Substitutions in a helical minibinder against a RepB partition domain

The surface that the binder covered was largely helical, with nonpolar side chains at its center and several arginines and lysines around its edges. It belonged to a RepB plasmid partition domain-containing protein from Hyphomicrobiales, and the binder was an 85-residue minibinder with four helices. All structures and changes in binding were computed, and none was checked by experiment.

Target sequence: MKPIFQMSADARLLLGRLEKASVGELLAYDELSAVISRPVGGAFGPLRTALRRMLRDHDAVFACVTGKGVKRLSDAEIVDEGVQAMDKVRRRAQRSVERQMKADFSKLDRERQARFSAQVSVMGTIAFMARGSSVEKLAKATTPDRKELPVAETLKLFAK

Starting binder sequence: MSKEEILQELLKEIEKGNIDEEEYLKYLVKLYGSPEEMIVNLKIMIEILRELLEESDMSEREIELIEMAIEYLEEMLEAVKEALQ

Predicted starting complex, target first:
Amino acid sequence: MKPIFQMSADARLLLGRLEKASVGELLAYDELSAVISRPVGGAFGPLRTALRRMLRDHDAVFACVTGKGVKRLSDAEIVDEGVQAMDKVRRRAQRSVERQMKADFSKLDRERQARFSAQVSVMGTIAFMARGSSVEKLAKATTPDRKELPVAETLKLFAK
Amino acid sequence: MSKEEILQELLKEIEKGNIDEEEYLKYLVKLYGSPEEMIVNLKIMIEILRELLEESDMSEREIELIEMAIEYLEEMLEAVKEALQ
Repeated sequence: MKPIFQMSADARLLLGRLEKASVGELLAYDELSAVISRPVGGAFGPLRTALRRMLRDHDAVFACVTGKGVKRLSDAEIVDEGVQAMDKVRRRAQRSVERQMKADFSKLDRERQARFSAQVSVMGTIAFMARGSSVEKLAKATTPDRKELPVAETLKLFAK
Repeated sequence: MSKEEILQELLKEIEKGNIDEEEYLKYLVKLYGSPEEMIVNLKIMIEILRELLEESDMSEREIELIEMAIEYLEEMLEAVKEALQ
């Protein structure tokens, strides 16, 4: 079943409007709803798809202003919000791990050991992805580009 | 190295803020040891991230970061599955 995995007509229309947004401009949810003649909120899938495409293809970051709409961020705001978002997510995951650290890992059953290891691994994913999205783009402007391993090549590490 | 020791090392590197994608992937390989175990644990990691998304006090940037992490892990999961076929 594939009807929702390609960029929908709604997402394309929203992308068109997002592409025209100036830095600092707030696009109200009512305005976005008018673009597609259908209610748009912060959790609306096609809006999230269009926002991700703006980040990927145009290096444009939008922040949701709760209850109001989405705002295109300045470079300074991108850095500040990225740092705060990473810190908040990291602290939430860290509090969960800290509670679990009070248990003796070797005495946990297999399921709980797997969940604990997955929690730590998730913290790792979040940590490097925050670096790769905001800081790496700024570093590219000022330092040589680093090669990233393609996901498909990750499997070669198992072969040693 | 025991799994517990590998986890403690990974936590230390995360807290330092120095972990990059290459280093992270090496830790995952050490932790899980095989593509079959990687698949099992990637599914658990994705579940954890989806549970995190259900929390009501997240900013849109936090949500975006978590959604990007889910997408990354789902791509890895599919690549590992294809390699085992």

Each mutant was made from, and compared with, the best design so far, called the parent. Substitutions always refer to the binder.

E64F was likely neutral for binding, relative to the parent. In helix 4, E64 had only grazed target L55, whereas the phenylalanine rested on target A141. Binder M68 meanwhile lost contact with target M129, so the changes may have offset each other. The starting design remained the parent.

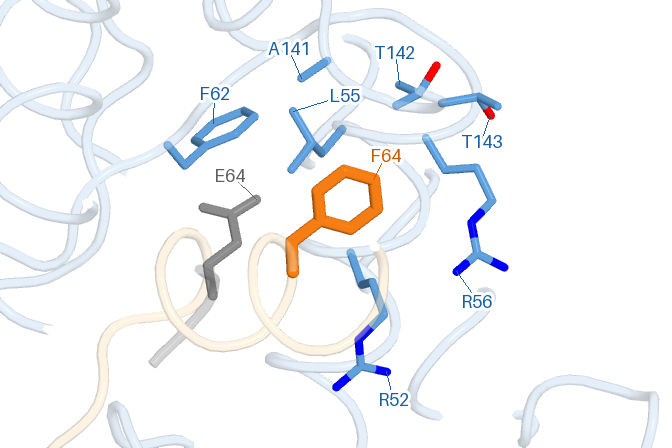
E64F near target L55 and A141, with the old side chain gray, the new one orange and target residues blue. In every panel, a dashed line is a polar contact in that particular model; a bond that most other predictions lack is treated as absent in the text.

With L25M/S34E/I66T, predicted binding fell far below that of the parent. L25 in helix 2 had lain against target T154, I66 in helix 4 against target V89, and loop residue S34 just within reach of target F158. No reliable complex was obtained, so the loss could not be traced to one substitution.

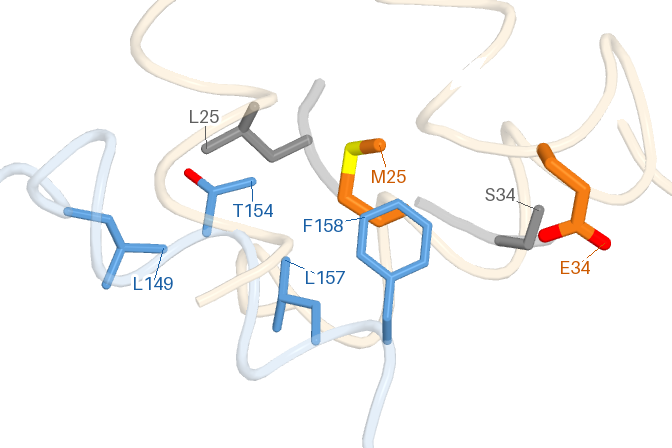
L25M and S34E, overlaid on the parent's pose, near target L149, T154, L157 and F158.

I14Y likely made a much poorer binder. In helix 1, I14 had fitted against target M123, G124 and A127. Glycine and alanine let a neighboring helix approach closely, perhaps leaving too little room for tyrosine, although the mutant could not be placed on the target with confidence.

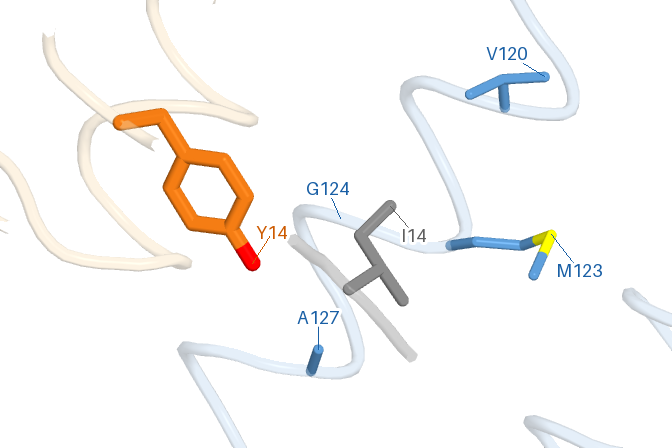
I14Y, overlaid on the parent's pose, beside target M123, G124 and A127.

For L7E/L10S/L65Q, the computed verdict was severe impairment. In helix 1, L7 had contacted target F105, F116, S117 and V120, and L10 had shared V120. In helix 4, L65 had met target M86, I126 and M129. The binding mode became uncertain, plausibly because polar groups are costly to bury against such nonpolar surfaces.

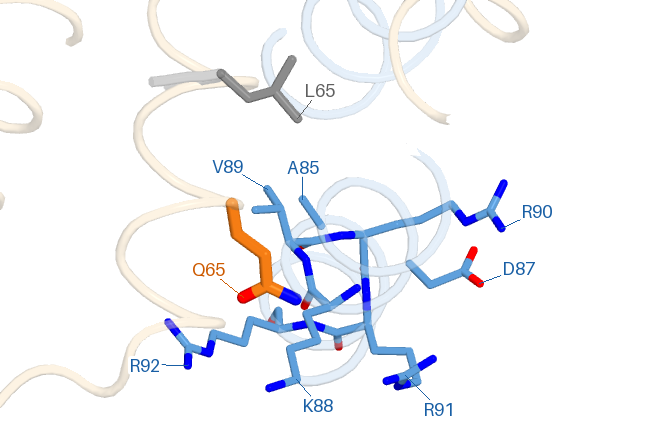
L65Q, overlaid on the parent's pose, near target A85, K88, V89 and R92.

E64D was estimated to leave binding essentially unchanged. The shorter aspartate gave up the marginal contact with target L55 and found no lasting partner. Together with E64F, this suggested that position 64 contributed little in the starting design, which stayed the parent.

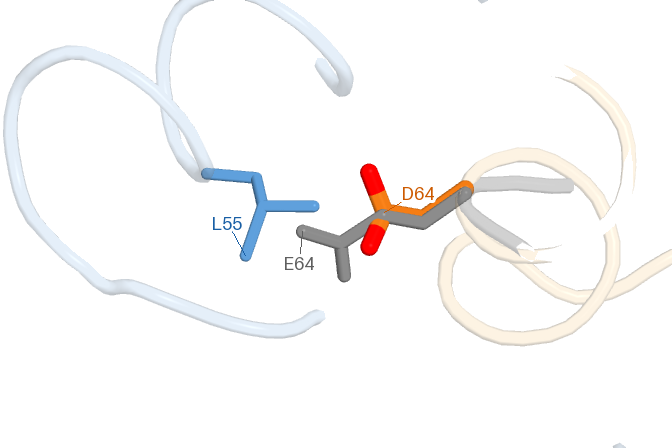
E64D near target L55, with the old binder overlaid on the new pose.

E60I/R61L shifted predicted binding strongly in the favorable direction. At the start of helix 4, E60 had lacked a steady partner, but I60 lay against target L51 and L55. R61 had contacted target E81 and A85, whereas L61 met target V61 and E81. Covering this nonpolar patch apparently outweighed a lost salt bridge between binder E62 and target K88, though neither substitution was tested alone. This mutant became the parent.

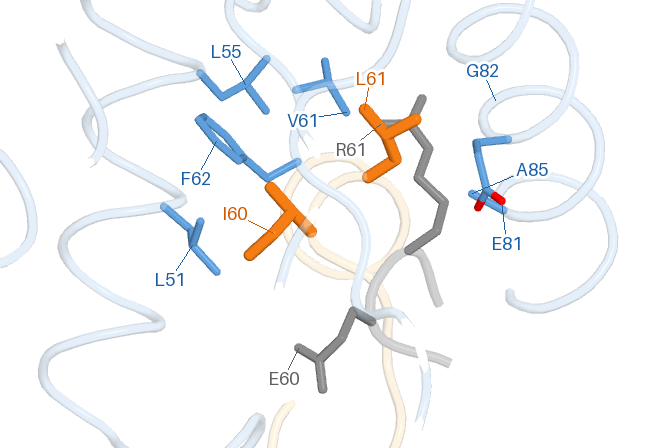
E60I and R61L among target L51, L55, V61, E81 and A85.

E21I was likely neither beneficial nor detrimental to binding. Both glutamate and isoleucine at this helix 2 position leaned on target F128, while nearby binder Y24 lost its contact with that ring. Greater hydrophobicity seemed to offer no net gain here, and the substitution was not kept.

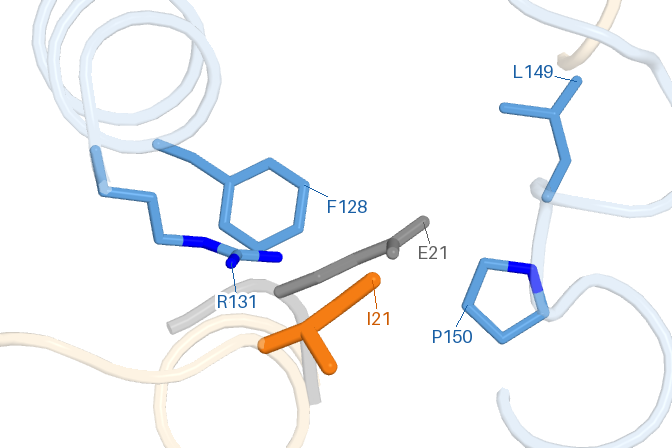
E21I beside target F128 and R131.

With N41D/E51K, predicted binding dropped steeply. In helix 3, position 41 only brushed target A114 and A118 before and after. E51, however, had formed a salt bridge with target R115, and lysine put a positive charge beside that arginine. Binder E47 took over the bridge without rescuing the mutant. Repulsion was a plausible cause, but a cost from D41 could not be excluded.

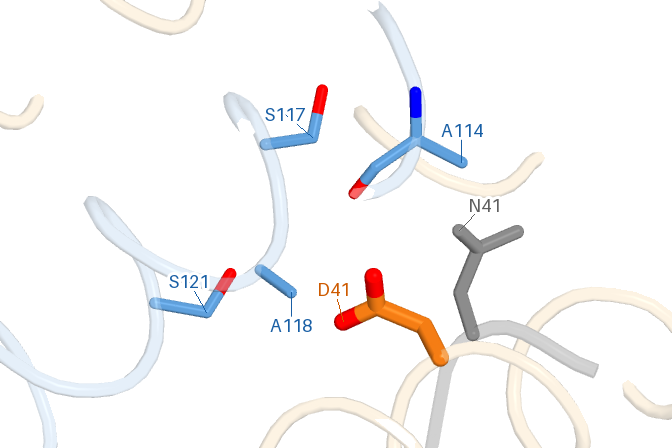
N41D near target A114, S117 and A118.

V29A likely bound on a par with the parent. The alanine in helix 2 still reached target L157 and F158, as the valine had, suggesting that a small side chain sufficed. The parent was unchanged.

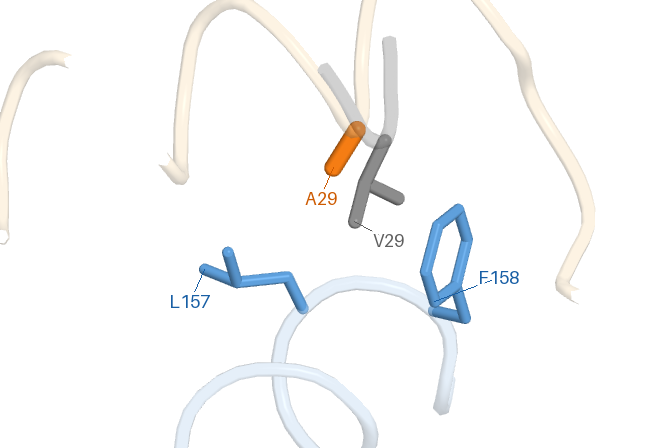
V29A against target L157 and F158.

For L25Y/M45S/Y72P, the predicted result was a large impairment. Y25 gained contact with target L149 and P150. In helix 3, however, M45 had spanned target A118, S121 and V122, while serine offered only a hydrogen bond to the A118 backbone. Y72 had covered target T125, F128 and L149, of which proline retained only L149. Lost packing and a proline within helix 4 could both have contributed.

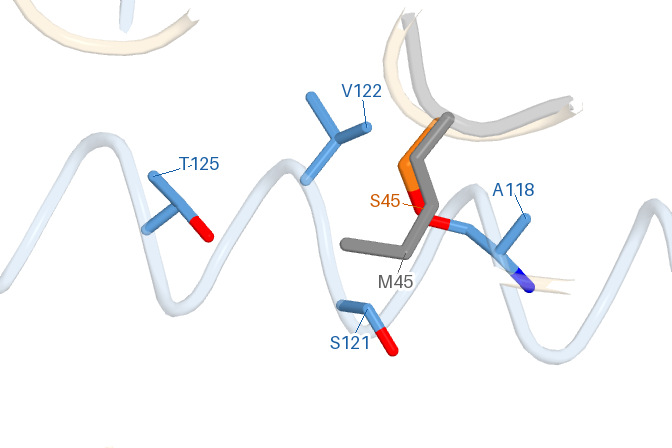
M45S facing target A118, S121 and V122.

L61V/E71L was estimated to diminish binding greatly. The shorter valine contacted target E81 and A85 but no longer reached target V61, and neighboring I60 lost target L55. Farther along helix 4, E71 had grazed target R146, and leucine found no stable partner. The contacts pointed toward position 61, although the two effects were not separated.

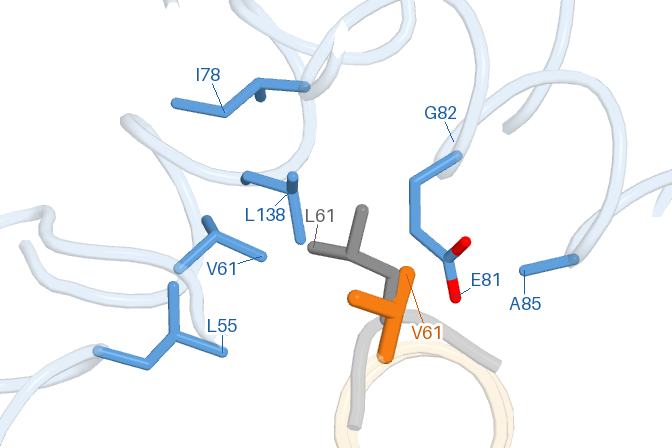
L61V near target V61, E81 and A85.

E55R shifted predicted binding unfavorably. In the loop before helix 4, E55 had formed a salt bridge with target R92. Arginine replaced that attraction with a like charge, the probable source of the loss, and the bridge from binder E64 to target R52 also disappeared.

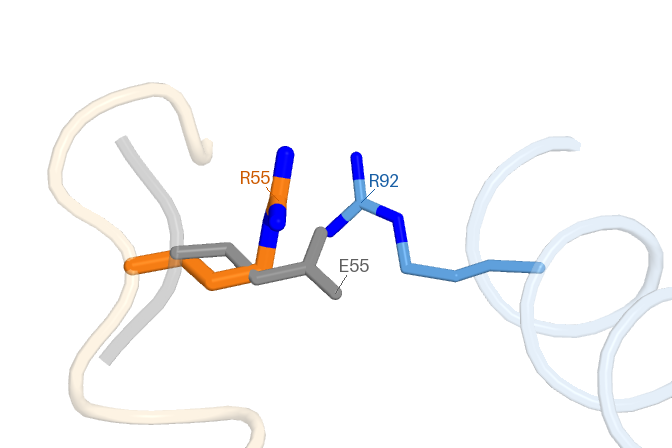
E55R next to target R92.

I48E was likely detrimental to binding. From helix 3, I48 had nestled among target R115, A118, Q119 and V122. Glutamate kept only Q119, with which it formed a hydrogen bond, and binder E51 lost its bridge to target R115. One polar bond apparently could not replace the broader packing.

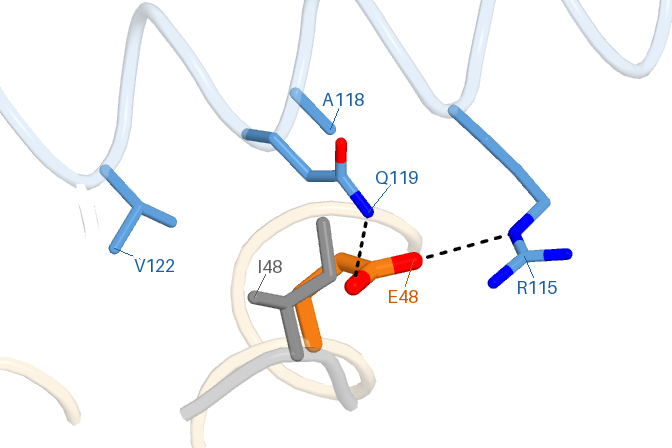
I48E among target R115, A118, Q119 and V122.

With L61H, predicted binding declined sharply. Histidine preserved the leucine's contacts with target V61 and E81, added target I78 and hydrogen-bonded to E81. The contacts alone did not explain the outcome, though a polar ring may be costly to bury at this site.

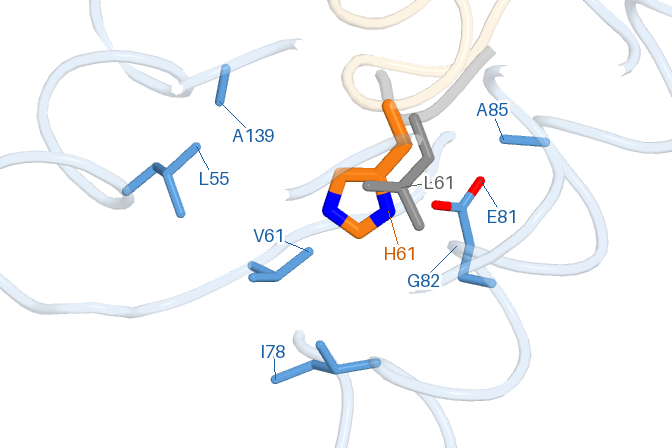
L61H beside target V61, I78 and E81.

E21S/E62K/Y72I likely bound far more weakly than the parent. E21 and Y72 had both contacted target F128, and E62 in helix 4 had lain against target A85, K88 and V89. Reduced cover of F128 and a lysine beside target K88 were both possible causes, but no trustworthy complex emerged to distinguish them.

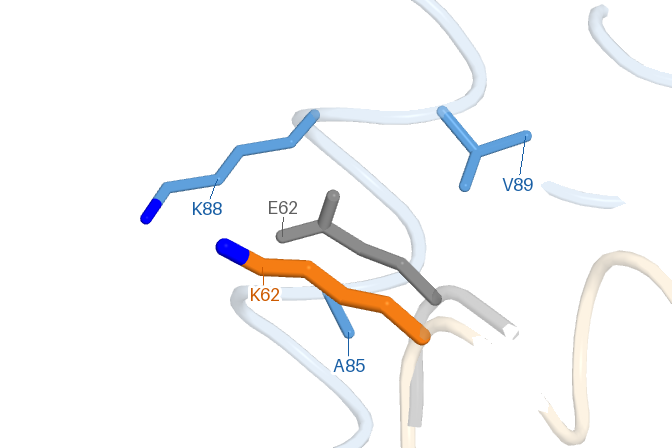
E62K, overlaid on the parent's pose, near target A85, K88 and V89.

For L65F, the computed verdict was improvement. In the parent, L65 had contacted target M86, V89 and L138. Phenylalanine kept these and also reached target I126, M129 and A130, suggesting that it filled a hydrophobic pocket more completely. L65F was carried into the new parent.

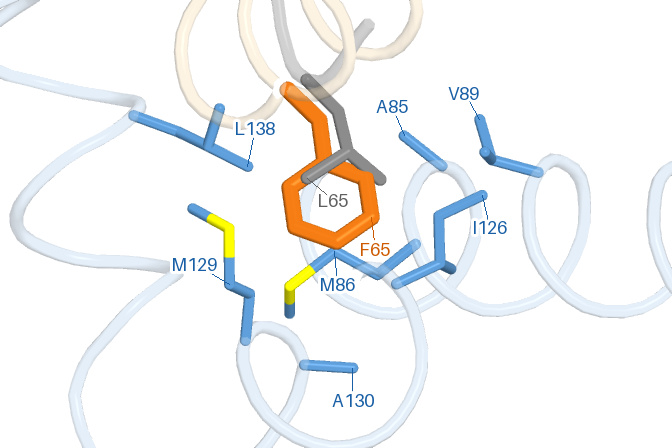
L65F among target M86, V89, I126, M129, A130 and L138.

L31E was estimated to weaken binding. L31 in helix 2 had scarcely met target S121, whereas glutamate hydrogen-bonded to target S117 and S121. These bonds may not have repaid the cost of removing water from a carboxylate that had no positive partner.

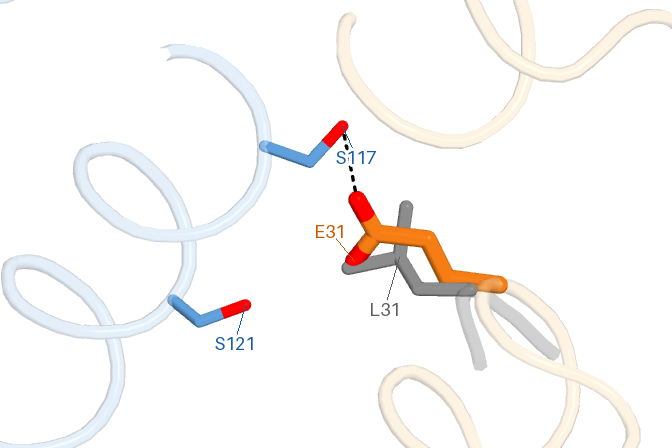
L31E near target S117 and S121.

M68Q/A69N/A79E, all in helix 4, shifted predicted binding favorably. M68 had contacted target M129, K137 and L138, and glutamine kept only L138. A69 had only skimmed the target, but asparagine lay against target T125, I126 and M129 and hydrogen-bonded to the I126 backbone. E79 retained the alanine's contact with target V151 and added a salt bridge to target R146. The new polar pairings plausibly helped, though their shares were unknown. All three substitutions were kept.

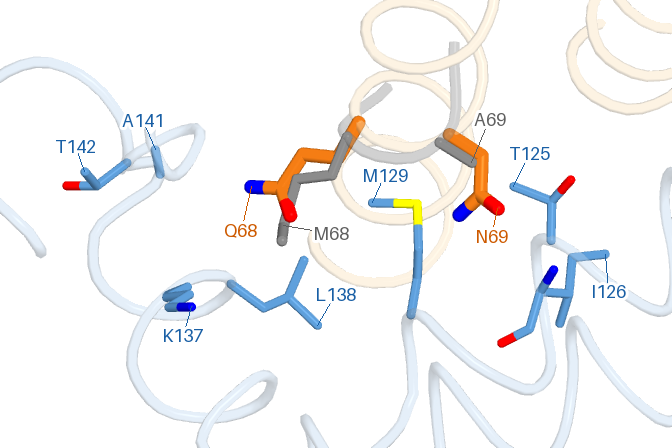
M68Q and A69N near target T125, I126, M129, K137 and L138.

The best design overall carried E60I/R61L/L65F/M68Q/A69N/A79E. It had a confidently modelled interface and was predicted to bind far better than the starting design.

Final binder sequence: MSKEEILQELLKEIEKGNIDEEEYLKYLVKLYGSPEEMIVNLKIMIEILRELLEESDMSILEIEFIEQNIEYLEEMLEEVKEALQ

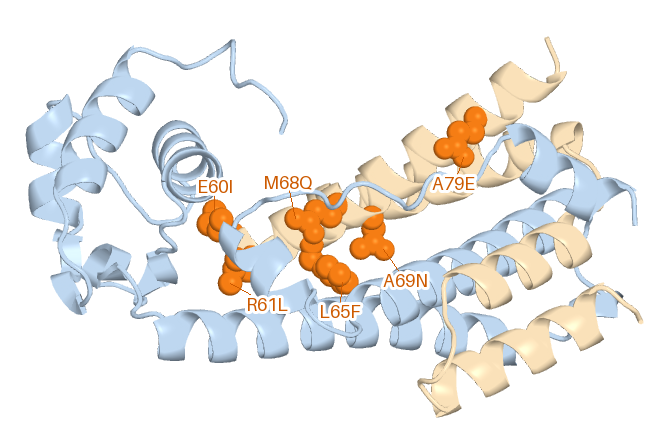
The final complex, with the target pale blue, the binder pale orange and side chains that differ from the start shown as orange spheres.

The predictions favored a broad nonpolar interface. Binder L7, L10, I14, M45 and I48 covered the target helix running from R115 to A127, and Y24 and Y72 flanked target F128. Of these, I14 and I48 were tested singly, and both fared better than their replacements. The gains all came in helix 4: isoleucine and leucine together at 60 and 61 against target L51 and V61, phenylalanine at 65 in the pocket around target M86 and I126, and the combination of Q68, N69 and E79.

Around this core, the predictions favored acidic binder residues facing target arginines, with E51 at R115, E55 and E62 at R92, and E79 at R146. Positions 21, 29 and 64 tolerated the single changes tried. The features to avoid were positive charges beside the target's basic residues, tyrosine at 14, histidine at 61, and glutamate at 31 or 48, where new hydrogen bonds came with weaker predicted binding.